# Tuning a nanobody against a KTSC domain

The target is a KTSC domain-containing protein from an unclassified Candidatus Omnitrophota bacterium.

Target sequence: MDMKPVRSRDLALVGYDVATSILEVVFRAGGVYRYQGVPESVYHELMAASSIGTFFQKNIKTQYSFTKVS

Starting nanobody: QVQLVESGGGSVQAGGSLRLSCAASGNTDSILVMGWFRQAPGKEREGVAALIVIFGDTYYADSVKGRFTVSLDNAKNTVYLQMNSLKPEDTALYYCAADTEKASVKPLRPENYNYWGQGTQVTVSA

Structure prediction before any mutation:
Amino acid sequence: MDMKPVRSRDLALVGYDVATSILEVVFRAGGVYRYQGVPESVYHELMAASSIGTFFQKNIKTQYSFTKVS
Amino acid sequence: QVQLVESGGGSVQAGGSLRLSCAASGNTDSILVMGWFRQAPGKEREGVAALIVIFGDTYYADSVKGRFTVSLDNAKNTVYLQMNSLKPEDTALYYCAADTEKASVKPLRPENYNYWGQGTQVTVSA
Repeated sequence: MDMKPVRSRDLALVGYDVATSILEVVFRAGGVYRYQGVPESVYHELMAASSIGTFFQKNIKTQYSFTKVS
Repeated sequence: QVQLVESGGGSVQAGGSLRLSCAASGNTDSILVMGWFRQAPGKEREGVAALIVIFGDTYYADSVKGRFTVSLDNAKNTVYLQMNSLKPEDTALYYCAADTEKASVKPLRPENYNYWGQGTQVTVSA
């Protein structure tokens, strides 16, 4: 998936795969995580948010299951 | 592989406190979620508390909310369950569990955990 740099204290890169509904995040402190079942609309709201980090914490972090990639 | 060893169980009178510990060893970097479960005789194993390792977010069963606190010491790879205001209904065998595969939005479900400790008995007398 295409990873985009973001302006956030905690997140470095965000990517989304429409075919699988997977949101991938890379944390600045380290670690790569994949969130499953994330609607494309939620991805667009995240990328359009005034604070990407705050939106992630409120709407994604505990709302979707995830795996650790690395 | 992950190994989990519980300690801190025992007998206490109602209203008392106990602190359970669960030391994790092995491939501890793979752990996504740590959970505490309990099973009373004749009952199914039920979720008590859980903690998401990377974020520190905690979850509690309604029956223990406000009385129990789960916490993590990353330096020691040890999760704790502080149990205050204990009731006879809290009597059970308490298990520590770890999830290394997929962090679920329902972390109090035992089927989401692939590593388990042997359990530590907690007995609360009236």

The site consists of target strand residues F27, Y33, Y35, Q36, F66, T67 and K68, together with the loop from K61 to S65. The nanobody reaches it with its three binding loops, CDR1 to CDR3, and is numbered sequentially rather than by an antibody scheme. All structures and outcomes here are computational predictions, and none has been measured.

Substitutions are always in the nanobody. Each variant is built on and compared with the current lead, initially the starting design.

## The binding loops along the target's strands

The first variant combines D29→R, I52→L and F55→Y. In CDR1, D29 makes a backbone hydrogen bond to target K68. In CDR2, I52 grazes target F66, while F55 nestles against target F27, K61 and F66. The variant ranks far worse and cannot be placed reliably on the target. A positive charge near K68 or a hydroxyl among the aromatic rings could be costly, but the three effects cannot be separated.

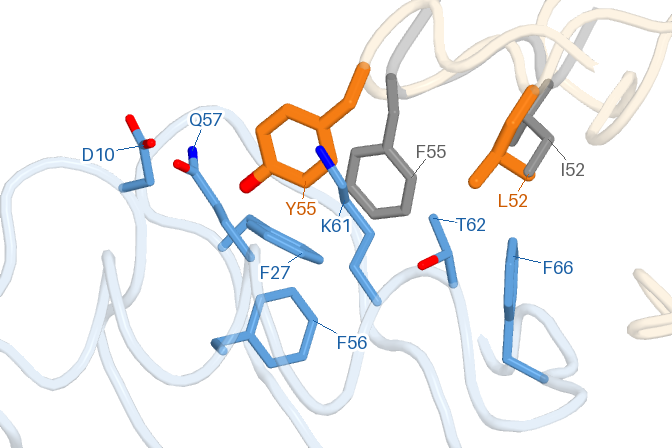
F55→Y and I52→L near target F27, K61 and F66, with old side chains gray, new ones orange and target residues blue. In every panel, a dashed line is a polar contact in that particular model; only those that persist from model to model count as bonds in the text.

K102→G removes a CDR3 side chain that lies along target S65 and T67. The predicted loss is large, and the binding mode becomes uncertain. Glycine probably gives up the contact surface of lysine's long stem and loosens the loop as well.

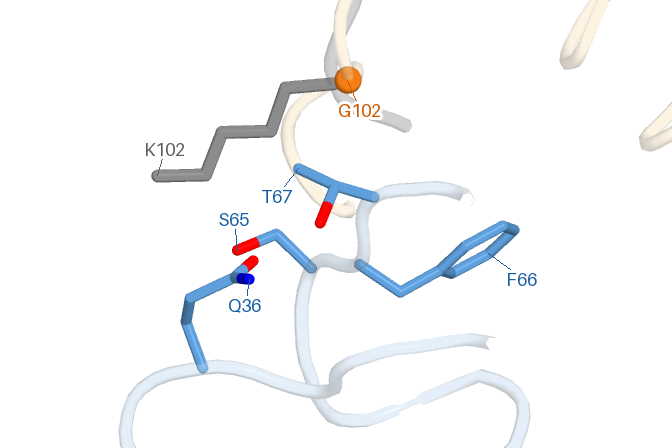
K102→G, overlaid on the lead's pose, beside target S65, F66 and T67.

S104→F puts a ring in place of a CDR3 serine that only brushes target S65. By the score it is far inferior, with no dependable model of the complex. So light an original contact does not explain the result.

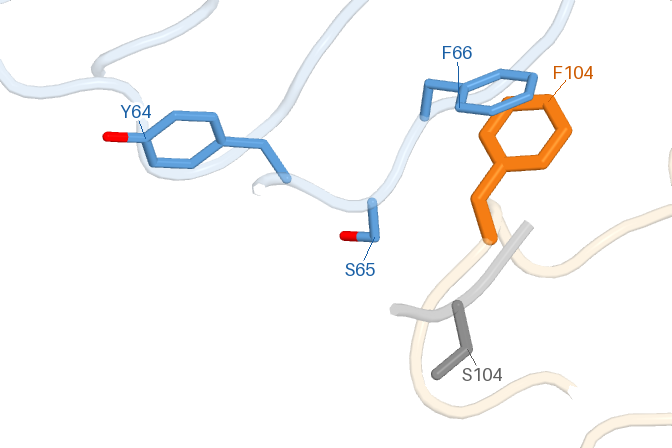
S104→F, overlaid on the lead's pose, near target Y64, S65 and F66.

F55→L comes paired with A103→L. F55 occupies the target's F27, K61 and F66 patch, and A103 in CDR3 both touches target F66 and shares a backbone-to-backbone hydrogen bond with it. The pair ranks far worse and yields no trustworthy pose. Both substitutions alter the packing around F66, so either could be responsible.

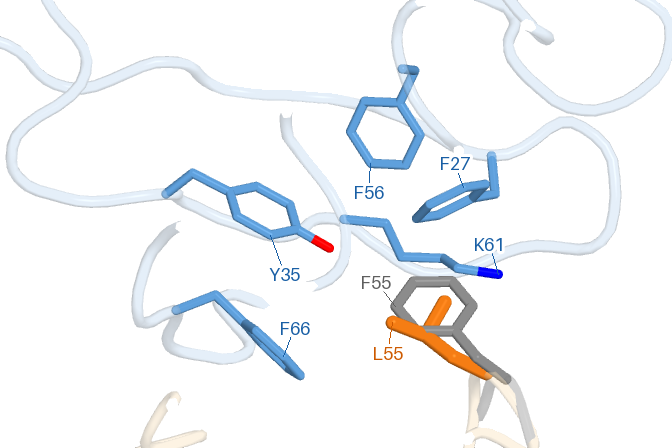
F55→L, overlaid on the lead's pose, among target F27, K61 and F66.

## CDR2 and target F27, Y33 and K61

I52→Q, F55→T and D57→W change three CDR2 residues: one at the edge of target F66, the ring against target F27, K61 and F66, and an aspartate salt-bridged to K61. The result is a large predicted loss, with the placement unresolved. Two hydrophobic side chains turn polar and a charge pair disappears, and any of these could contribute.

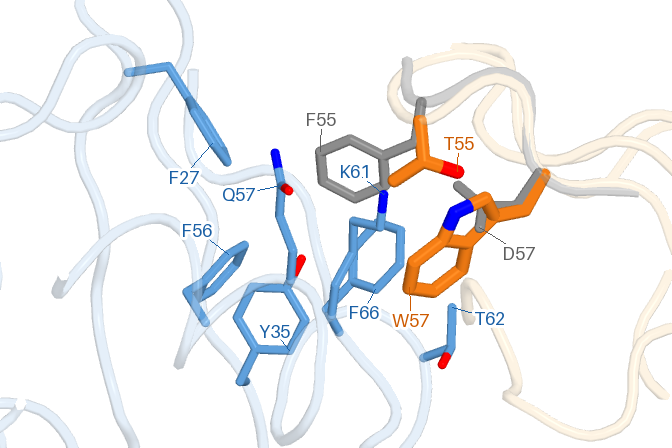
D57→W and F55→T, overlaid on the lead's pose, near target F27, K61, T62 and F66.

F55→G with D57→T removes that same ring and the salt bridge to target K61. This variant is also far inferior by the score and has no reliable pose. Glycine would leave the aromatic patch uncovered, although the share due to threonine is unknown.

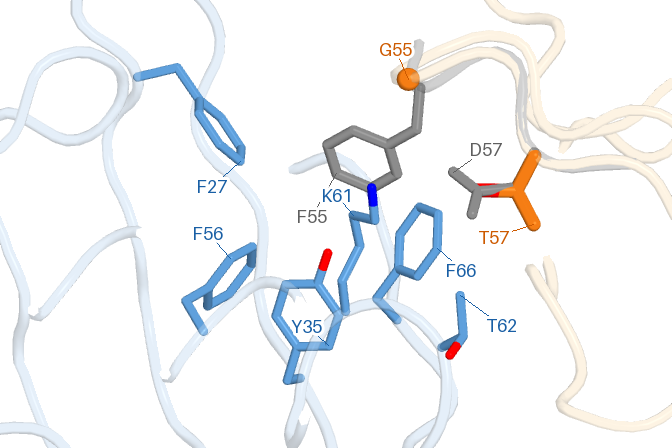
F55→G and D57→T, overlaid on the lead's pose, near target F27, K61 and F66.

I54→Q replaces the isoleucine resting on target Y33. It ranks worse, and the model no longer settles on a clear complex. Glutamine may surrender hydrophobic contact with the ring without finding a polar partner in exchange.

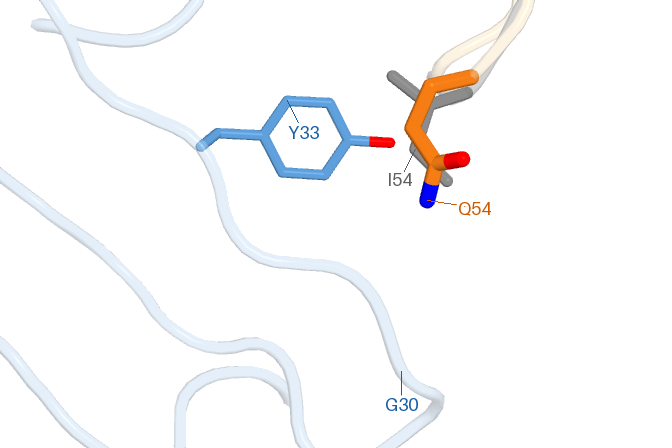
I54→Q beside target G30 and Y33.

F55→L on its own keeps a hydrophobic side chain at the contact with target F27, K61 and F66. It brings a large predicted loss and an uncertain pose. Hydrophobicity alone seems insufficient, suggesting that the patch needs phenylalanine's broad, flat ring. This substitution could also account for the earlier result with A103→L.

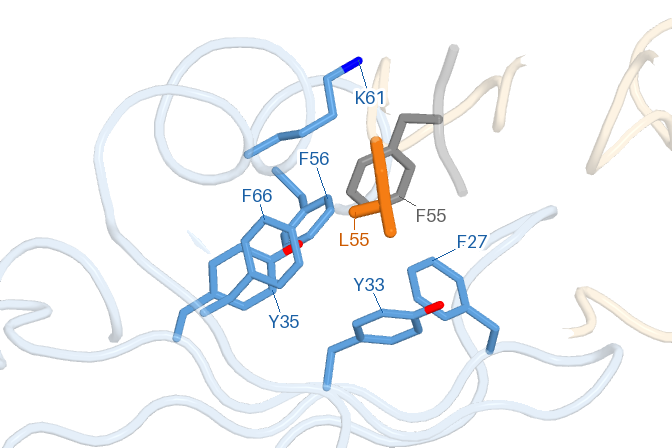
F55→L among target F27, Y33, K61 and F66.

## CDR3 and the target's K61–F66 stretch

I54→D and V105→F alter the contact with target Y33 and the CDR3 contact with target Q63 and Y64. The ranking is essentially unchanged, and the current lead stays. D54 hydrogen-bonds to target Y33 and forms a salt bridge with target K68. F105 keeps valine's partners and adds a backbone hydrogen bond to target S65, while the nanobody's F55 now reaches Y33. Position 54 may accept a polar residue that finds partners, though the two substitutions could also be offsetting each other.

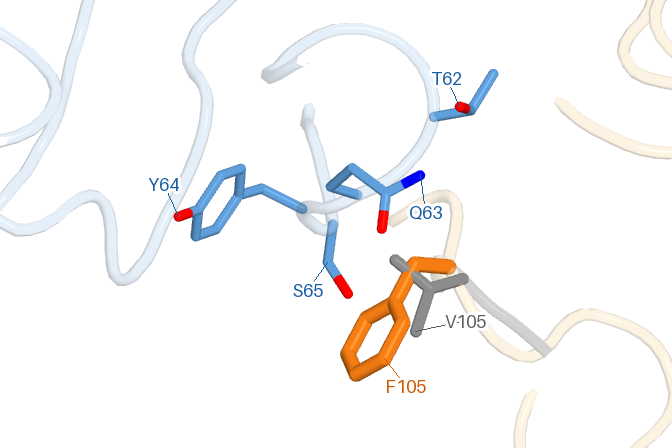
V105→F beside target Q63, Y64 and S65.

A103→F enlarges the alanine that touches target F66 and hydrogen-bonds to its backbone. The variant ranks far better and becomes the current lead. F103 preserves the hydrogen bond and lies against both F66 and T62 of the target. Elsewhere, I54 gains contact with target F27 and V105 loses target Q63. The ring probably fills space that alanine leaves empty, adding buried surface without disturbing the backbone pairing.

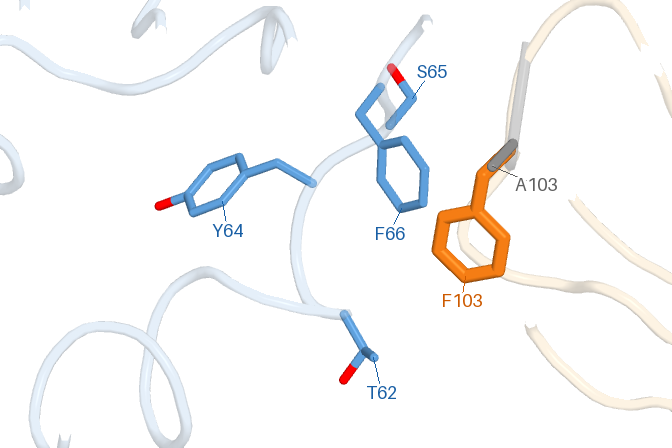
A103→F beside target T62, S65 and F66.

L32→W and F103→Y enlarge a CDR1 leucine that now skims target Y33, F66 and K68, and add a hydroxyl to the ring against target T62 and F66. A large predicted loss follows, with no well-defined complex. Tryptophan may crowd the interface, or the hydroxyl may be buried without a partner.

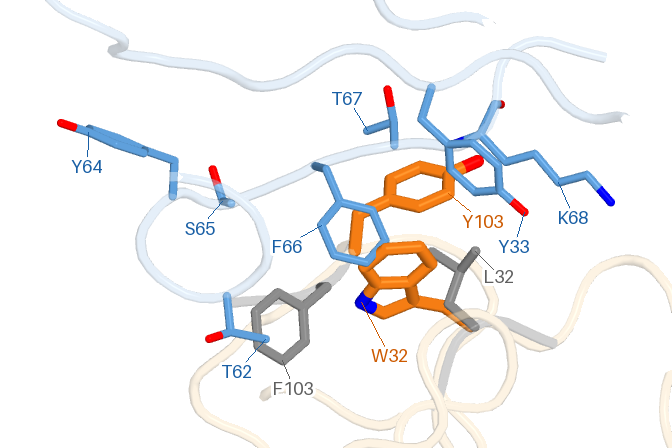
F103→Y and L32→W, overlaid on the lead's pose, near target Y33, T62, F66 and K68.

## Positions behind and beside the interface

M34→Y, V53→P and Y59→F involve two residues with no persistent target contact and a tyrosine that just reaches target T62. The combination ranks far worse and cannot be positioned with confidence. These sparse contacts offer no explanation.

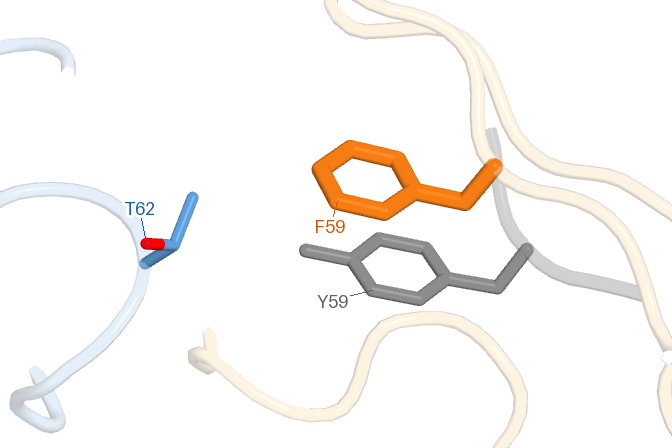
Y59→F near target T62.

M34→Y and V53→P return, this time with D99→N in CDR3. None of the three original residues contacts the target consistently. This set is superior by the score, and all three substitutions enter the current lead.

The new side chains make no steady target contact either. V105 regains target Q63, while the D29 bond to target K68, the I54 contact with target F27 and the F103 contact with target T62 disappear. An indirect effect on loop shape is plausible. The contrast with the preceding variant suggests that Y59→F hurts, D99→N helps, or both.

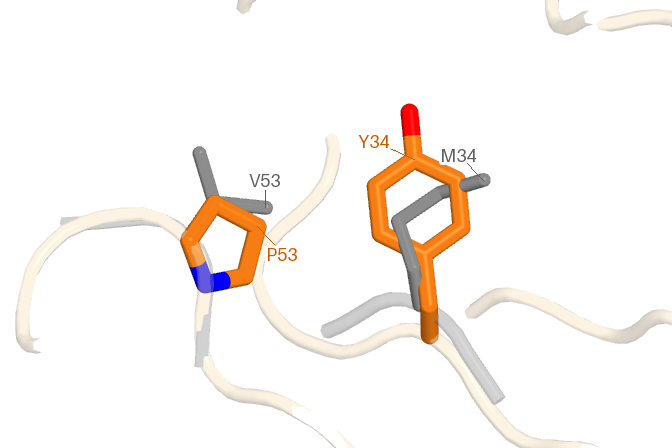
M34→Y and V53→P, with no target residue close enough to be drawn.

## The rim and the contacts around target F66

D57→I and S104→Y replace the aspartate that pairs with target K61 and now also touches target T62, along with the serine at the edge of target S65. The outcome is a predicted gain, and both are carried into the current lead.

I57 keeps the T62 contact without the salt bridge, and Y104 still only grazes S65. I54 picks up target F66, and V105 again loses target Q63. Neither substitution can be credited alone, but the salt bridge is dispensable here. A ring also fits at 104, so bulk alone is unlikely to explain the earlier S104→F result; the hydroxyl or the changed surroundings may matter.

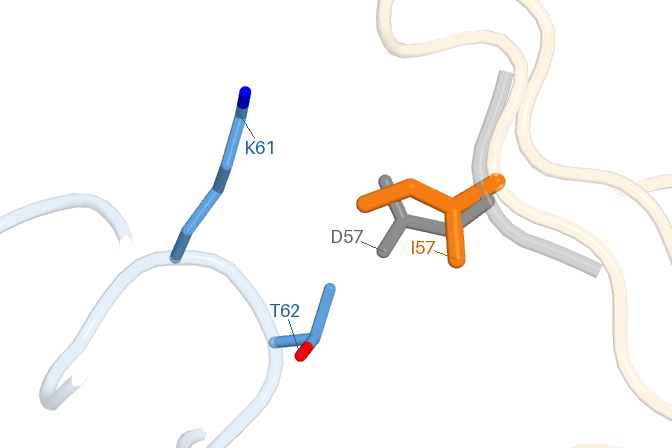
D57→I beside target K61 and T62.

F55→T and F103→Y modify both rings that meet target F66, of which F55 also touches target F27 and K61. By the score the variant is far inferior, and its pose is unreliable. This fits the other replacements of F55, so it says little about tyrosine at 103 by itself.

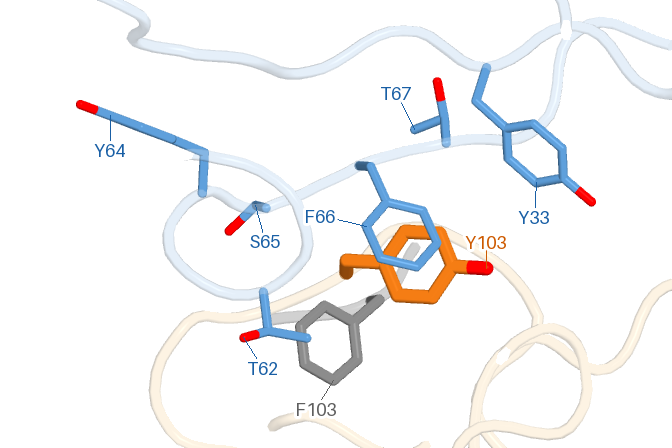
F103→Y, overlaid on the lead's pose, near target T62, S65 and F66.

L32→A and Y104→N shrink two residues with light contacts, the first to target Y33, F66, T67 and K68, the second to target S65. The pair ranks far worse, leaving no credible placement. Leucine may help shape the binding surface despite its weak contacts, but its role is not isolated.

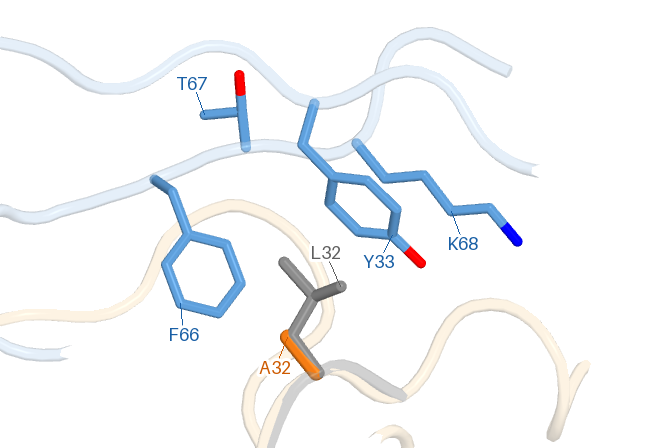
L32→A, overlaid on the lead's pose, near target Y33, F66, T67 and K68.

E101→Y and Y104→Q change CDR3 residues that brush target T67 and S65, respectively. Together they give a predicted loss. Y101 remains peripheral, Q104 hydrogen-bonds to S65, and D29 recovers its backbone bond to target K68. The added bonds do not explain the decline; exposed hydrogen bonds often gain little because water competes for them.

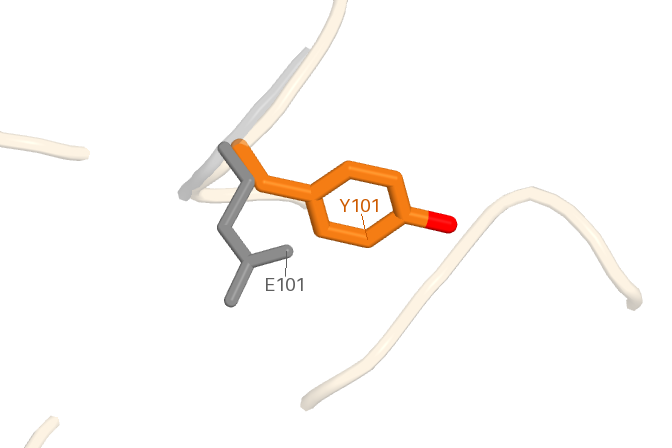
E101→Y, with no target residue close enough to be drawn.

V105→I adds one carbon to the valine against target Y64. It ranks worse. I105 touches both Q63 and Y64 of the target, and I57 gains target K61, but I54 loses target F66. The extra reach may shift the nanobody slightly, trading central packing for contact at the rim.

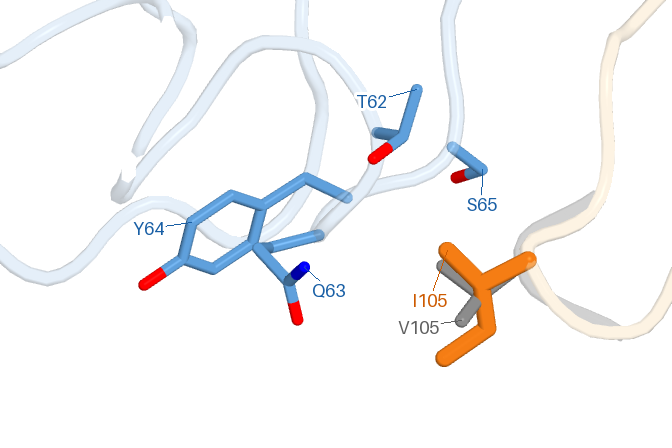
V105→I beside target Q63, Y64 and S65.

## What the target favors

The best design overall carries M34→Y, V53→P, D57→I, D99→N, A103→F and S104→Y. It ranks far better than the start, and its interface is predicted with confidence.

Final nanobody: QVQLVESGGGSVQAGGSLRLSCAASGNTDSILVYGWFRQAPGKEREGVAALIPIFGITYYADSVKGRFTVSLDNAKNTVYLQMNSLKPEDTALYYCAANTEKFYVKPLRPENYNYWGQGTQVTVSA

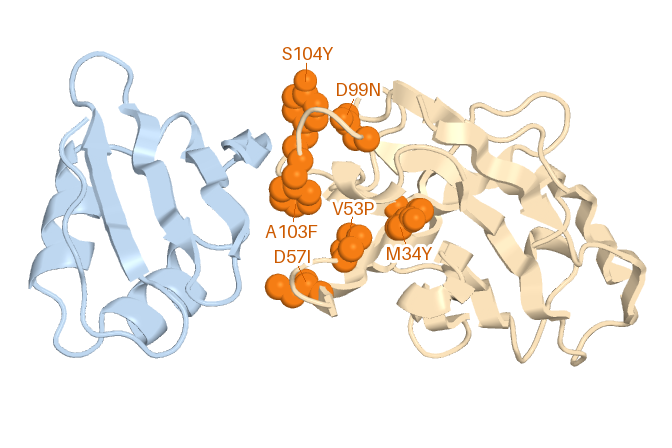
The final complex, with the target pale blue, the nanobody pale orange and the side chains that differ from the start as orange spheres.

The predictions favor a hydrophobic cluster around target F66. Phenylalanine at nanobody position 55 covers target F27, K61 and F66, and every variant replacing it ranks far worse. Phenylalanine at 103 adds a second ring while keeping the backbone hydrogen bond to F66, and it is the only single substitution to give a predicted gain.

Around that core, the models favor isoleucine at 54 against target Y33 and F66, lysine's long side chain at 102 along target S65 and T67, and a compact valine at 105 against target Y64. Isoleucine at 57 meets target T62 without needing a salt bridge. Y34, P53, N99 and Y104 are supported only in the combinations tried.

The predictions argue against losing the F55 ring, and against glycine at 102, glutamine at 54, isoleucine at 105 and, in the starting design, phenylalanine at 104. Changing L32 or adding a hydroxyl at 103 is suspect, though neither is tested alone. Extra hydrogen bonds and rim contacts do not by themselves improve the ranking, so the packing around target F66 appears to be the feature to protect.